# Reshaping a nanobody against a ketoreductase domain

The surface our nanobody covers is an exposed, largely hydrophobic strand, together with a neighbouring helix and a glycine-rich loop. It belongs to a ketoreductase (KR) domain-containing protein from Eurotiomycetidae. Nothing here is measured: the structures and outcomes all come from a prediction model.

The target: MGGTEDGRKSVLITGCSPGGIGNSLAREFHRNGLRVFATARDAKTIEDLASIGVETLSLTVDDEKSVRQCFEDIKGKLGEKGLDYLVNNA

The starting nanobody: QVQLVETGGGLVQTGGSLRLSCKASGRTSGIVIMGWFRQAPGKERDFVAKIYWSSGGTTYADSVKGRFTISRDNASNMVYLLMNNLKPEDTAVYYCAAFYYDGVYGGRVIFTIYWGQGTQVTVSS

Predicted structure:
Amino acid sequence: MGGTEDGRKSVLITGCSPGGIGNSLAREFHRNGLRVFATARDAKTIEDLASIGVETLSLTVDDEKSVRQCFEDIKGKLGEKGLDYLVNNA
Amino acid sequence: QVQLVETGGGLVQTGGSLRLSCKASGRTSGIVIMGWFRQAPGKERDFVAKIYWSSGGTTYADSVKGRFTISRDNASNMVYLLMNNLKPEDTAVYYCAAFYYDGVYGGRVIFTIYWGQGTQVTVSS
Repeated sequence: MGGTEDGRKSVLITGCSPGGIGNSLAREFHRNGLRVFATARDAKTIEDLASIGVETLSLTVDDEKSVRQCFEDIKGKLGEKGLDYLVNNA
Repeated sequence: QVQLVETGGGLVQTGGSLRLSCKASGRTSGIVIMGWFRQAPGKERDFVAKIYWSSGGTTYADSVKGRFTISRDNASNMVYLLMNNLKPEDTAVYYCAAFYYDGVYGGRVIFTIYWGQGTQVTVSS
């Protein structure tokens, strides 16, 4: 369940809707070998990122339940390694 | 933590020039990069130029190279965009942005992107 075979640094970027800097950053970090978790209020709006292998999640940054669920999902994917970088853009 | 206010937009003829200014205020010591983005009606927000705050290194979008110059004044926390030889295609709302280092929390490095409210640039043919 963890990313023990995955030696990449990880980054969560909020606010990754197409046409914004978050979307561009997600692509750039992914190209540079980081494990990218990209979020938008509705992950269906960022399928462009999913299609290139970026991991996508829904996140409403001012909703405590949404934030908690998003971080629990990420914790499940990363295990003890944890999240290395957080970029608040939303 | 950081507030950004753009000024200098307006109406200008093709071939003309404008200088945009962005004042950063608040806890500005965490600023790593300042930049300009623009959004034309019905289009996505596009990168224009950025400047690394400490080194002064600059990067430009291909569409503006040779015409636009980004610069900074660290003492006044200002960043500028000098726009020469303006074209109708440069018409957009221009946004100042700051890539800000917040610190380390729980072993993770945290950055925040701050945006200004934007200033309109209209280039008439």

Numbering runs sequentially along each chain, without an antibody scheme. The binder's CDR3 lies along the target strand, with Val109, Phe111 and Ile113 making backbone hydrogen bonds to target Asp84, Leu86 and Asn88. Framework Phe37 and Trp115 cover target Ile21. Every change is in the binder, and each mutant is built from the best so far, our working design.

## Gly107 to Ala, Arg108 to Lys, Phe111 to Ile, Ile113 to Leu

We begin in CDR3. Gly107 grazes target Leu83 and Asp84, where Arg108 rests. Phe111 lies against target Val87, and Ile113 against target Ile21, Val87 and Asn89.

This mutant's predicted affinity is far lower than the starting design's. No reliable pose emerges, so perhaps side-chain shape matters even when chemistry is conserved.

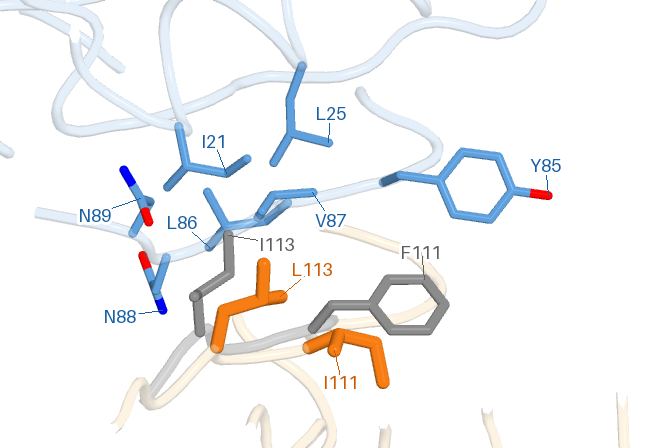
Ile113 to Leu and Phe111 to Ile, old side chains gray and new orange, with target residues including Ile21 and Val87 in blue. Dashes in these pictures mark polar contacts in a single prediction; some don't hold up in repeat predictions, and the text doesn't count them.

## Phe99 to Asn, Phe111 to Ser, Ile113 to Thr

All three CDR3 residues touch target Val87, Phe99 only faintly.

The predicted call is greatly reduced binding. The model cannot place the binder, plausibly because small polar groups cover a hydrophobic patch poorly.

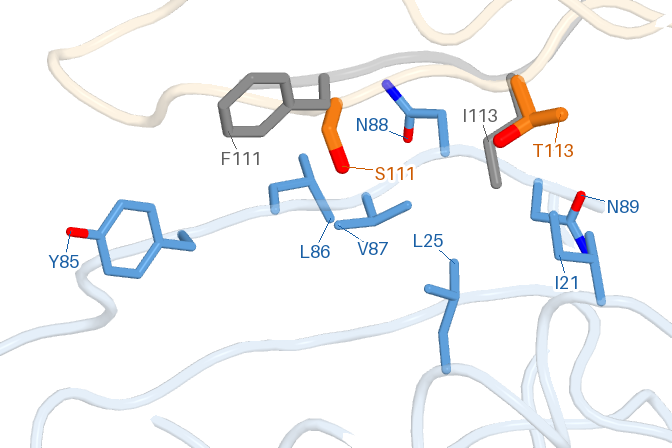
Phe111 to Ser and Ile113 to Thr, laid onto the earlier pose, near target Val87.

## Ile110 to Val, Phe111 to Tyr, Ile113 to Ser

Ile110 leans on target Leu86, while the other two flank target Val87.

With these changes, the modelled complex is weaker. Its geometry is uncertain; lost hydrophobic surface is one possible cause.

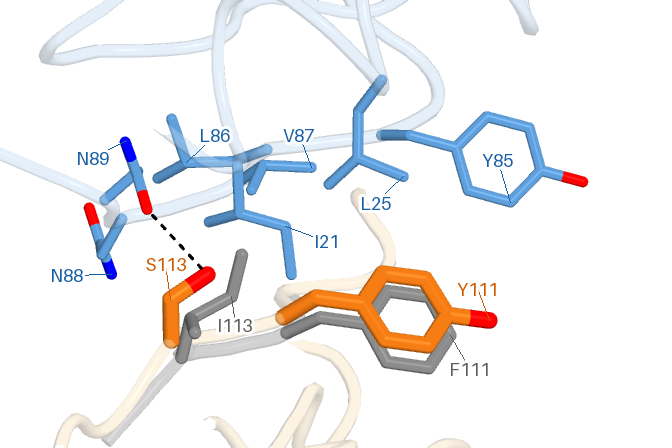
Phe111 to Tyr and Ile113 to Ser near target Ile21 and Val87.

## Val109 to Ile, Ile110 to Phe, Phe111 to Arg, Thr112 to Glu

This stretch follows target Tyr85 through Asn88, with Thr112 hydrogen-bonding to the last.

The predicted grip loosens sharply, leaving no dependable pose. Bringing charges onto the strand may be costly, since they must shed water.

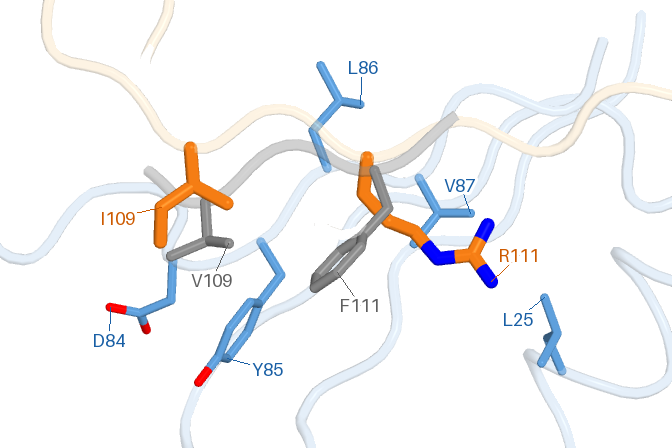
Val109 to Ile and Phe111 to Arg, laid onto the earlier pose, near target Tyr85 and Val87.

## Val109 to Ala, Thr112 to Lys, Ile113 to Thr

The original side chains meet target Tyr85, Asn88 and Ile21, respectively.

This binder is expected to stick far worse than the working design. Its placement is unresolved, but trimming two hydrophobic side chains probably undermines the strand pairing.

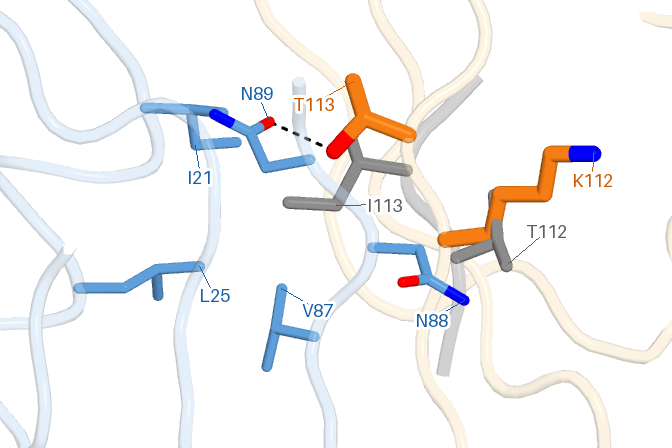
Ile113 to Thr and Thr112 to Lys near target Ile21 and Asn88.

## Phe99 to Tyr, Arg108 to Met, Thr112 to Ile, Ile113 to Phe

Phe99 and Ile113 border target Val87, Arg108 meets target Asp84, and Thr112 bonds to target Asn88.

Computed affinity comes out much lower, without a trustworthy pose. Isoleucine lacks threonine's hydroxyl, and a ring at 113 may crowd its site.

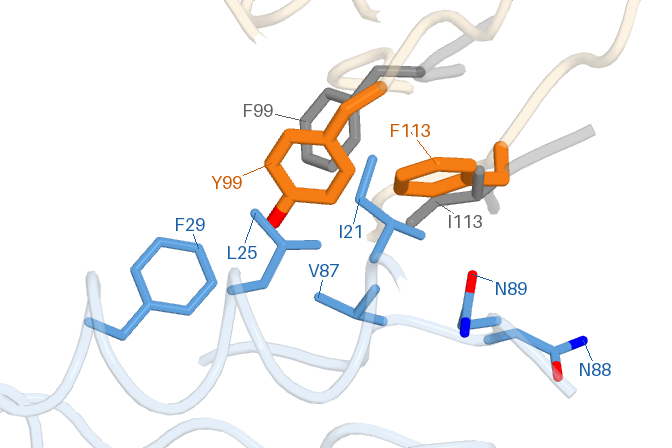
Ile113 to Phe and Phe99 to Tyr near target Ile21, Phe29 and Val87.

## Arg108 to Leu, Val109 to Lys, Ile113 to Val

Arg108 rests on target Leu83 and Asp84, Val109 on target Tyr85, and Ile113 between target Ile21 and Val87.

The prediction calls for enhanced binding. Leu108 additionally reaches target Tyr85 and Leu86, Lys109 keeps valine's contacts, and Val113 keeps its backbone bond but loses packing. Framework Arg45 gains a backbone hydrogen bond to target Ser24. Leucine's broader hydrophobic contact may explain the gain, though nothing isolates it. We carry all three changes forward.

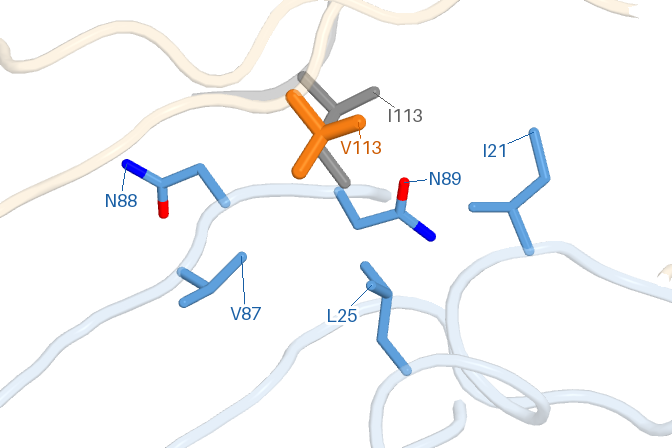
Ile113 to Val near target Ile21, Val87 and Asn88.

## Phe99 to Leu, Leu108 to Asp, Lys109 to Pro, Ile110 to Tyr

Phe99 now meets target Phe29 and Val87, while the others line target Leu83 through Leu86.

Once these go in, the predicted complex is much weaker and has no settled arrangement. Proline lacks the backbone NH used in strand pairing, and aspartate probably suits leucine's oily site poorly.

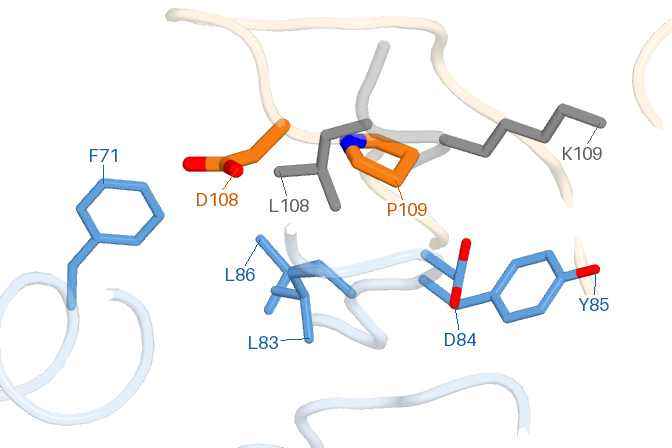
Leu108 to Asp and Lys109 to Pro near target Asp84 and Tyr85.

## Phe99 to Asn, Lys109 to Arg, Ile110 to Arg, Phe111 to Ile

Phe99 touches target Phe29, Lys109 and Phe111 share target Tyr85, and Ile110 covers target Leu86.

The modelled grip loosens greatly. Contacts cannot be assigned, but losing two rings and putting a charge against a leucine are plausible penalties.

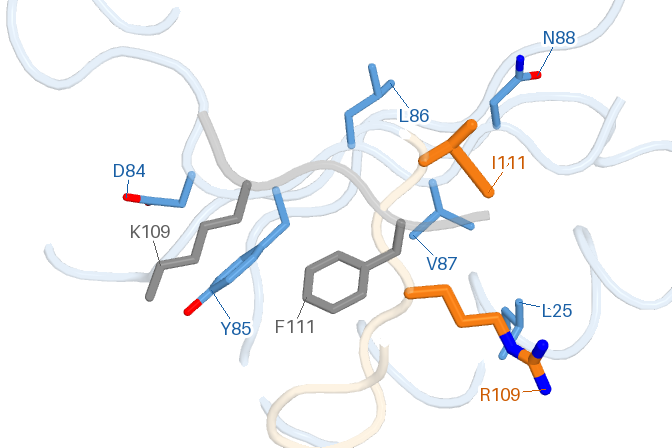
Phe111 to Ile and Lys109 to Arg near target Tyr85 and Leu86.

## Phe99 to Gly, Leu108 to Glu, Lys109 to Arg, Val113 to Ile

Phe99 and Leu108 cover hydrophobic target residues, while Lys109 and Val113 pair with the target backbone.

This binder is predicted to stick far worse, and finds no convincing position. Lost packing at 99 and 108 could mask whatever the milder changes do.

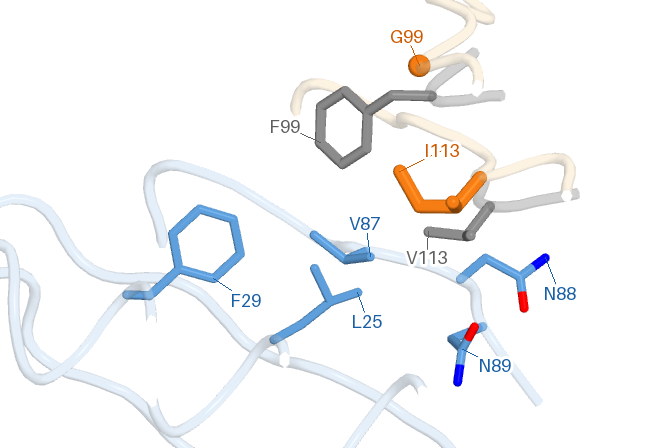
Val113 to Ile and Phe99 to Gly near target Phe29 and Val87.

## Gly30 to Ser, Ile33 to Phe, Gly57 to Ser, Phe99 to Leu

Gly30 and Ile33 in CDR1 and Gly57 in CDR2 make no lasting contact. Phe99 sits against target Phe29 and Val87.

Predicted affinity is higher than the working design's. Phe33 reaches target Ile21 and Leu25, Leu99 only brushes target Val87, and neither serine engages. Binder Phe37 regains target Ile21, and binder Tyr52 hydrogen-bonds to target Glu28, although Arg45 loses its bond. Better coverage of the helix is the likely benefit. All four changes stay.

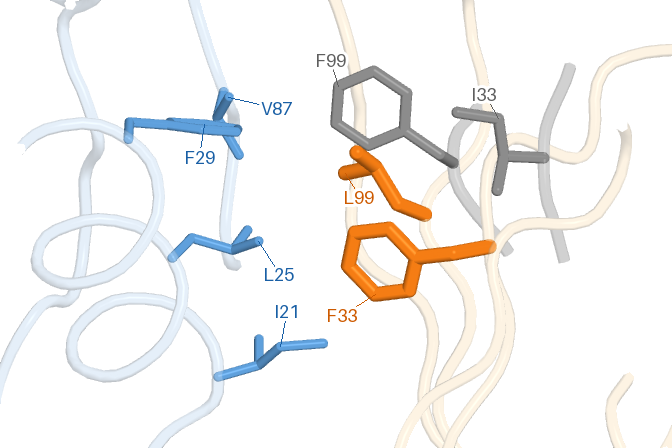
Phe99 to Leu and Ile33 to Phe near target Ile21, Leu25 and Phe29.

## Tyr52 to Phe, Leu108 to Phe, Val113 to Phe

Tyr52, in CDR2, bonds to target Glu28. Leu108 spans target Leu83 through Leu86, and Val113 now touches target Ile21 and Asn89.

The computed verdict is sharply reduced binding, with no credible pose. The rings at 108 and 113 may be too bulky, and position 52 loses its hydroxyl.

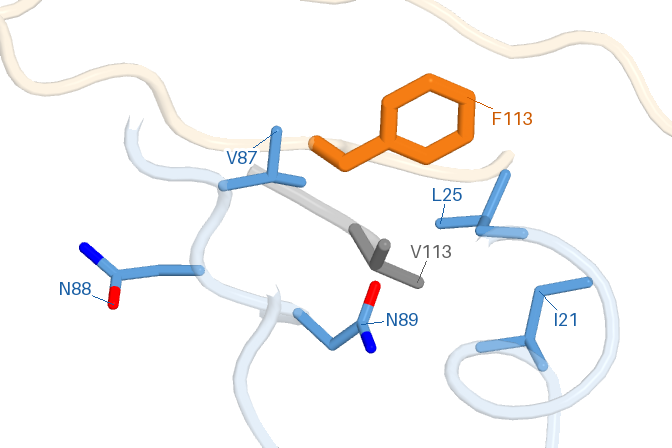
Val113 to Phe near target Ile21 and Asn89.

## Phe33 to Val, Lys50 to Arg, Gly107 to Asp, Phe111 to Val

Phe33 covers the helix, where CDR2's Lys50 forms a salt bridge with target Glu28. Gly107 skims target Asp84, and Phe111 spans target Tyr85 and Val87.

With these introduced, the modelled complex is far weaker. Arg50 and Asp107 preserve the old contacts, but Val33 leaves the helix, Val111 loses target Tyr85, and Tyr52's hydrogen bond disappears. Both valines seem too short to replace rings.

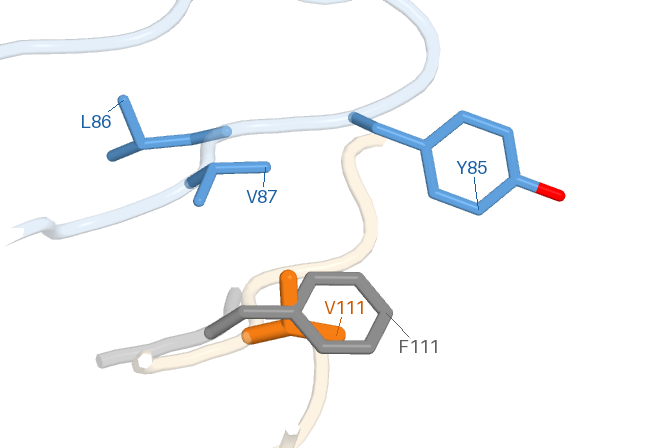
Phe111 to Val near target Tyr85 and Val87.

## Phe33 to Pro, Leu108 to Gly, Ile110 to Val

Phe33 lies on target Ile21 and Leu25, while Leu108 and Ile110 share target Leu86.

The predicted grip slackens greatly. Val110 holds its contact, but Pro33 disengages and Gly108 merely grazes target Leu83 and Asp84. Tyr52's bond and Phe111's packing against target Val87 also go, suggesting that these contacts support one another.

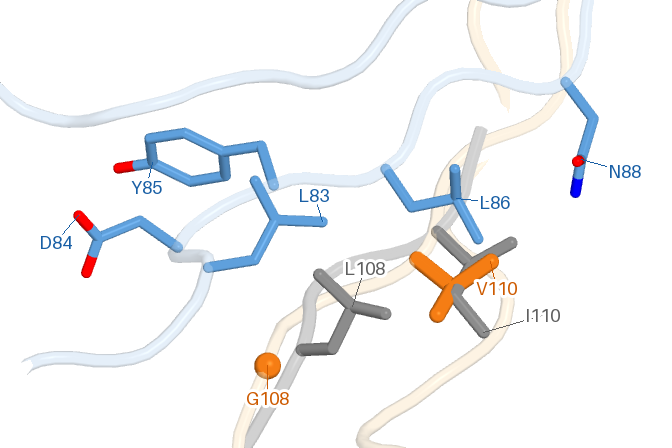
Leu108 to Gly and Ile110 to Val near target Leu83 and Leu86.

## Lys50 to Gln, Tyr52 to Asn, Val113 to Ile

Lys50 and Tyr52 both hold target Glu28, and Val113 meets target Ile21 and Asn89.

This binder is expected to stick better than the working design. Gln50 hydrogen-bonds to target Ser24, while Asn52 sits free. Ile113 adds packing against target Val87 and a backbone bond to target Ala90. Phe33 trades target Ile21 for Glu28 and Phe29, and Arg45 bonds to the backbone of target Gly19. Together, these gains apparently outweigh the lost polar links. We keep all three changes.

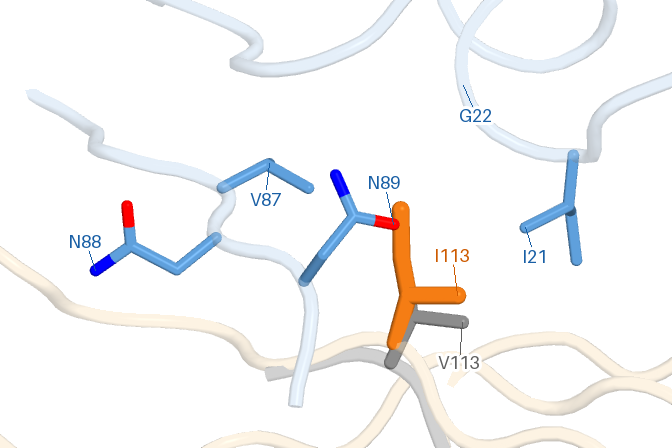
Val113 to Ile near target Ile21, Val87 and Asn89.

## Thr59 to Ile, Gly107 to Glu, Ile113 to Arg

CDR2's Thr59 lightly touches target Glu28 and Arg31, Gly107 skims target Asp84, and Ile113 nestles against target Ile21 and Val87.

Predicted affinity is far lower, and the pose is undetermined. Arginine probably fits the hydrophobic site badly, and Glu107 may repel target Asp84.

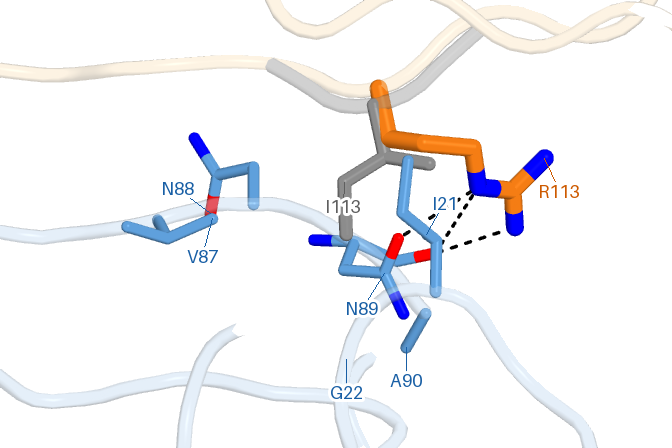
Ile113 to Arg near target Ile21, Val87 and Ala90.

## What this target wants

The best design is the mutant that adds Gln50, Asn52 and Ile113 to the two earlier sets of retained changes. It is predicted to bind far better than the start.

Its sequence: QVQLVETGGGLVQTGGSLRLSCKASGRTSSIVFMGWFRQAPGKERDFVAQINWSSGSTTYADSVKGRFTISRDNASNMVYLLMNNLKPEDTAVYYCAALYYDGVYGGLKIFTIYWGQGTQVTVSS

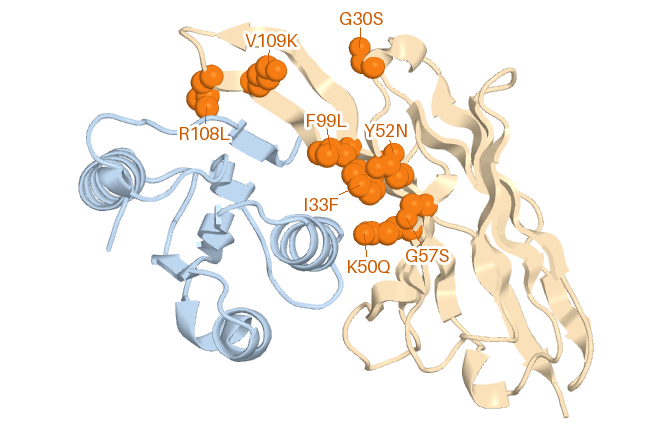
The final complex, target pale blue and binder pale orange, with side chains that differ from the start as orange spheres.

Because changes always come in groups, individual preferences remain inferences. The predictions favor a CDR3 that pairs with the target strand through the backbone at 109, 111 and 113, supported by hydrophobic side chains: leucine at 108, isoleucine at 110, phenylalanine at 111, and isoleucine or valine at 113. Position 109 accepts lysine, and 112 remains threonine.

Over the helix and loop, they favor an aromatic ring at binder position 33, leucine at 99, framework Phe37 and Trp115 around target Ile21, and hydrogen bonds from Gln50 and Arg45. The salt bridge to target Glu28 appears dispensable.

They disfavor proline in the paired strand, acidic residues at 108, shrinking Phe33, replacing Phe111, and polar, charged or aromatic side chains at 113.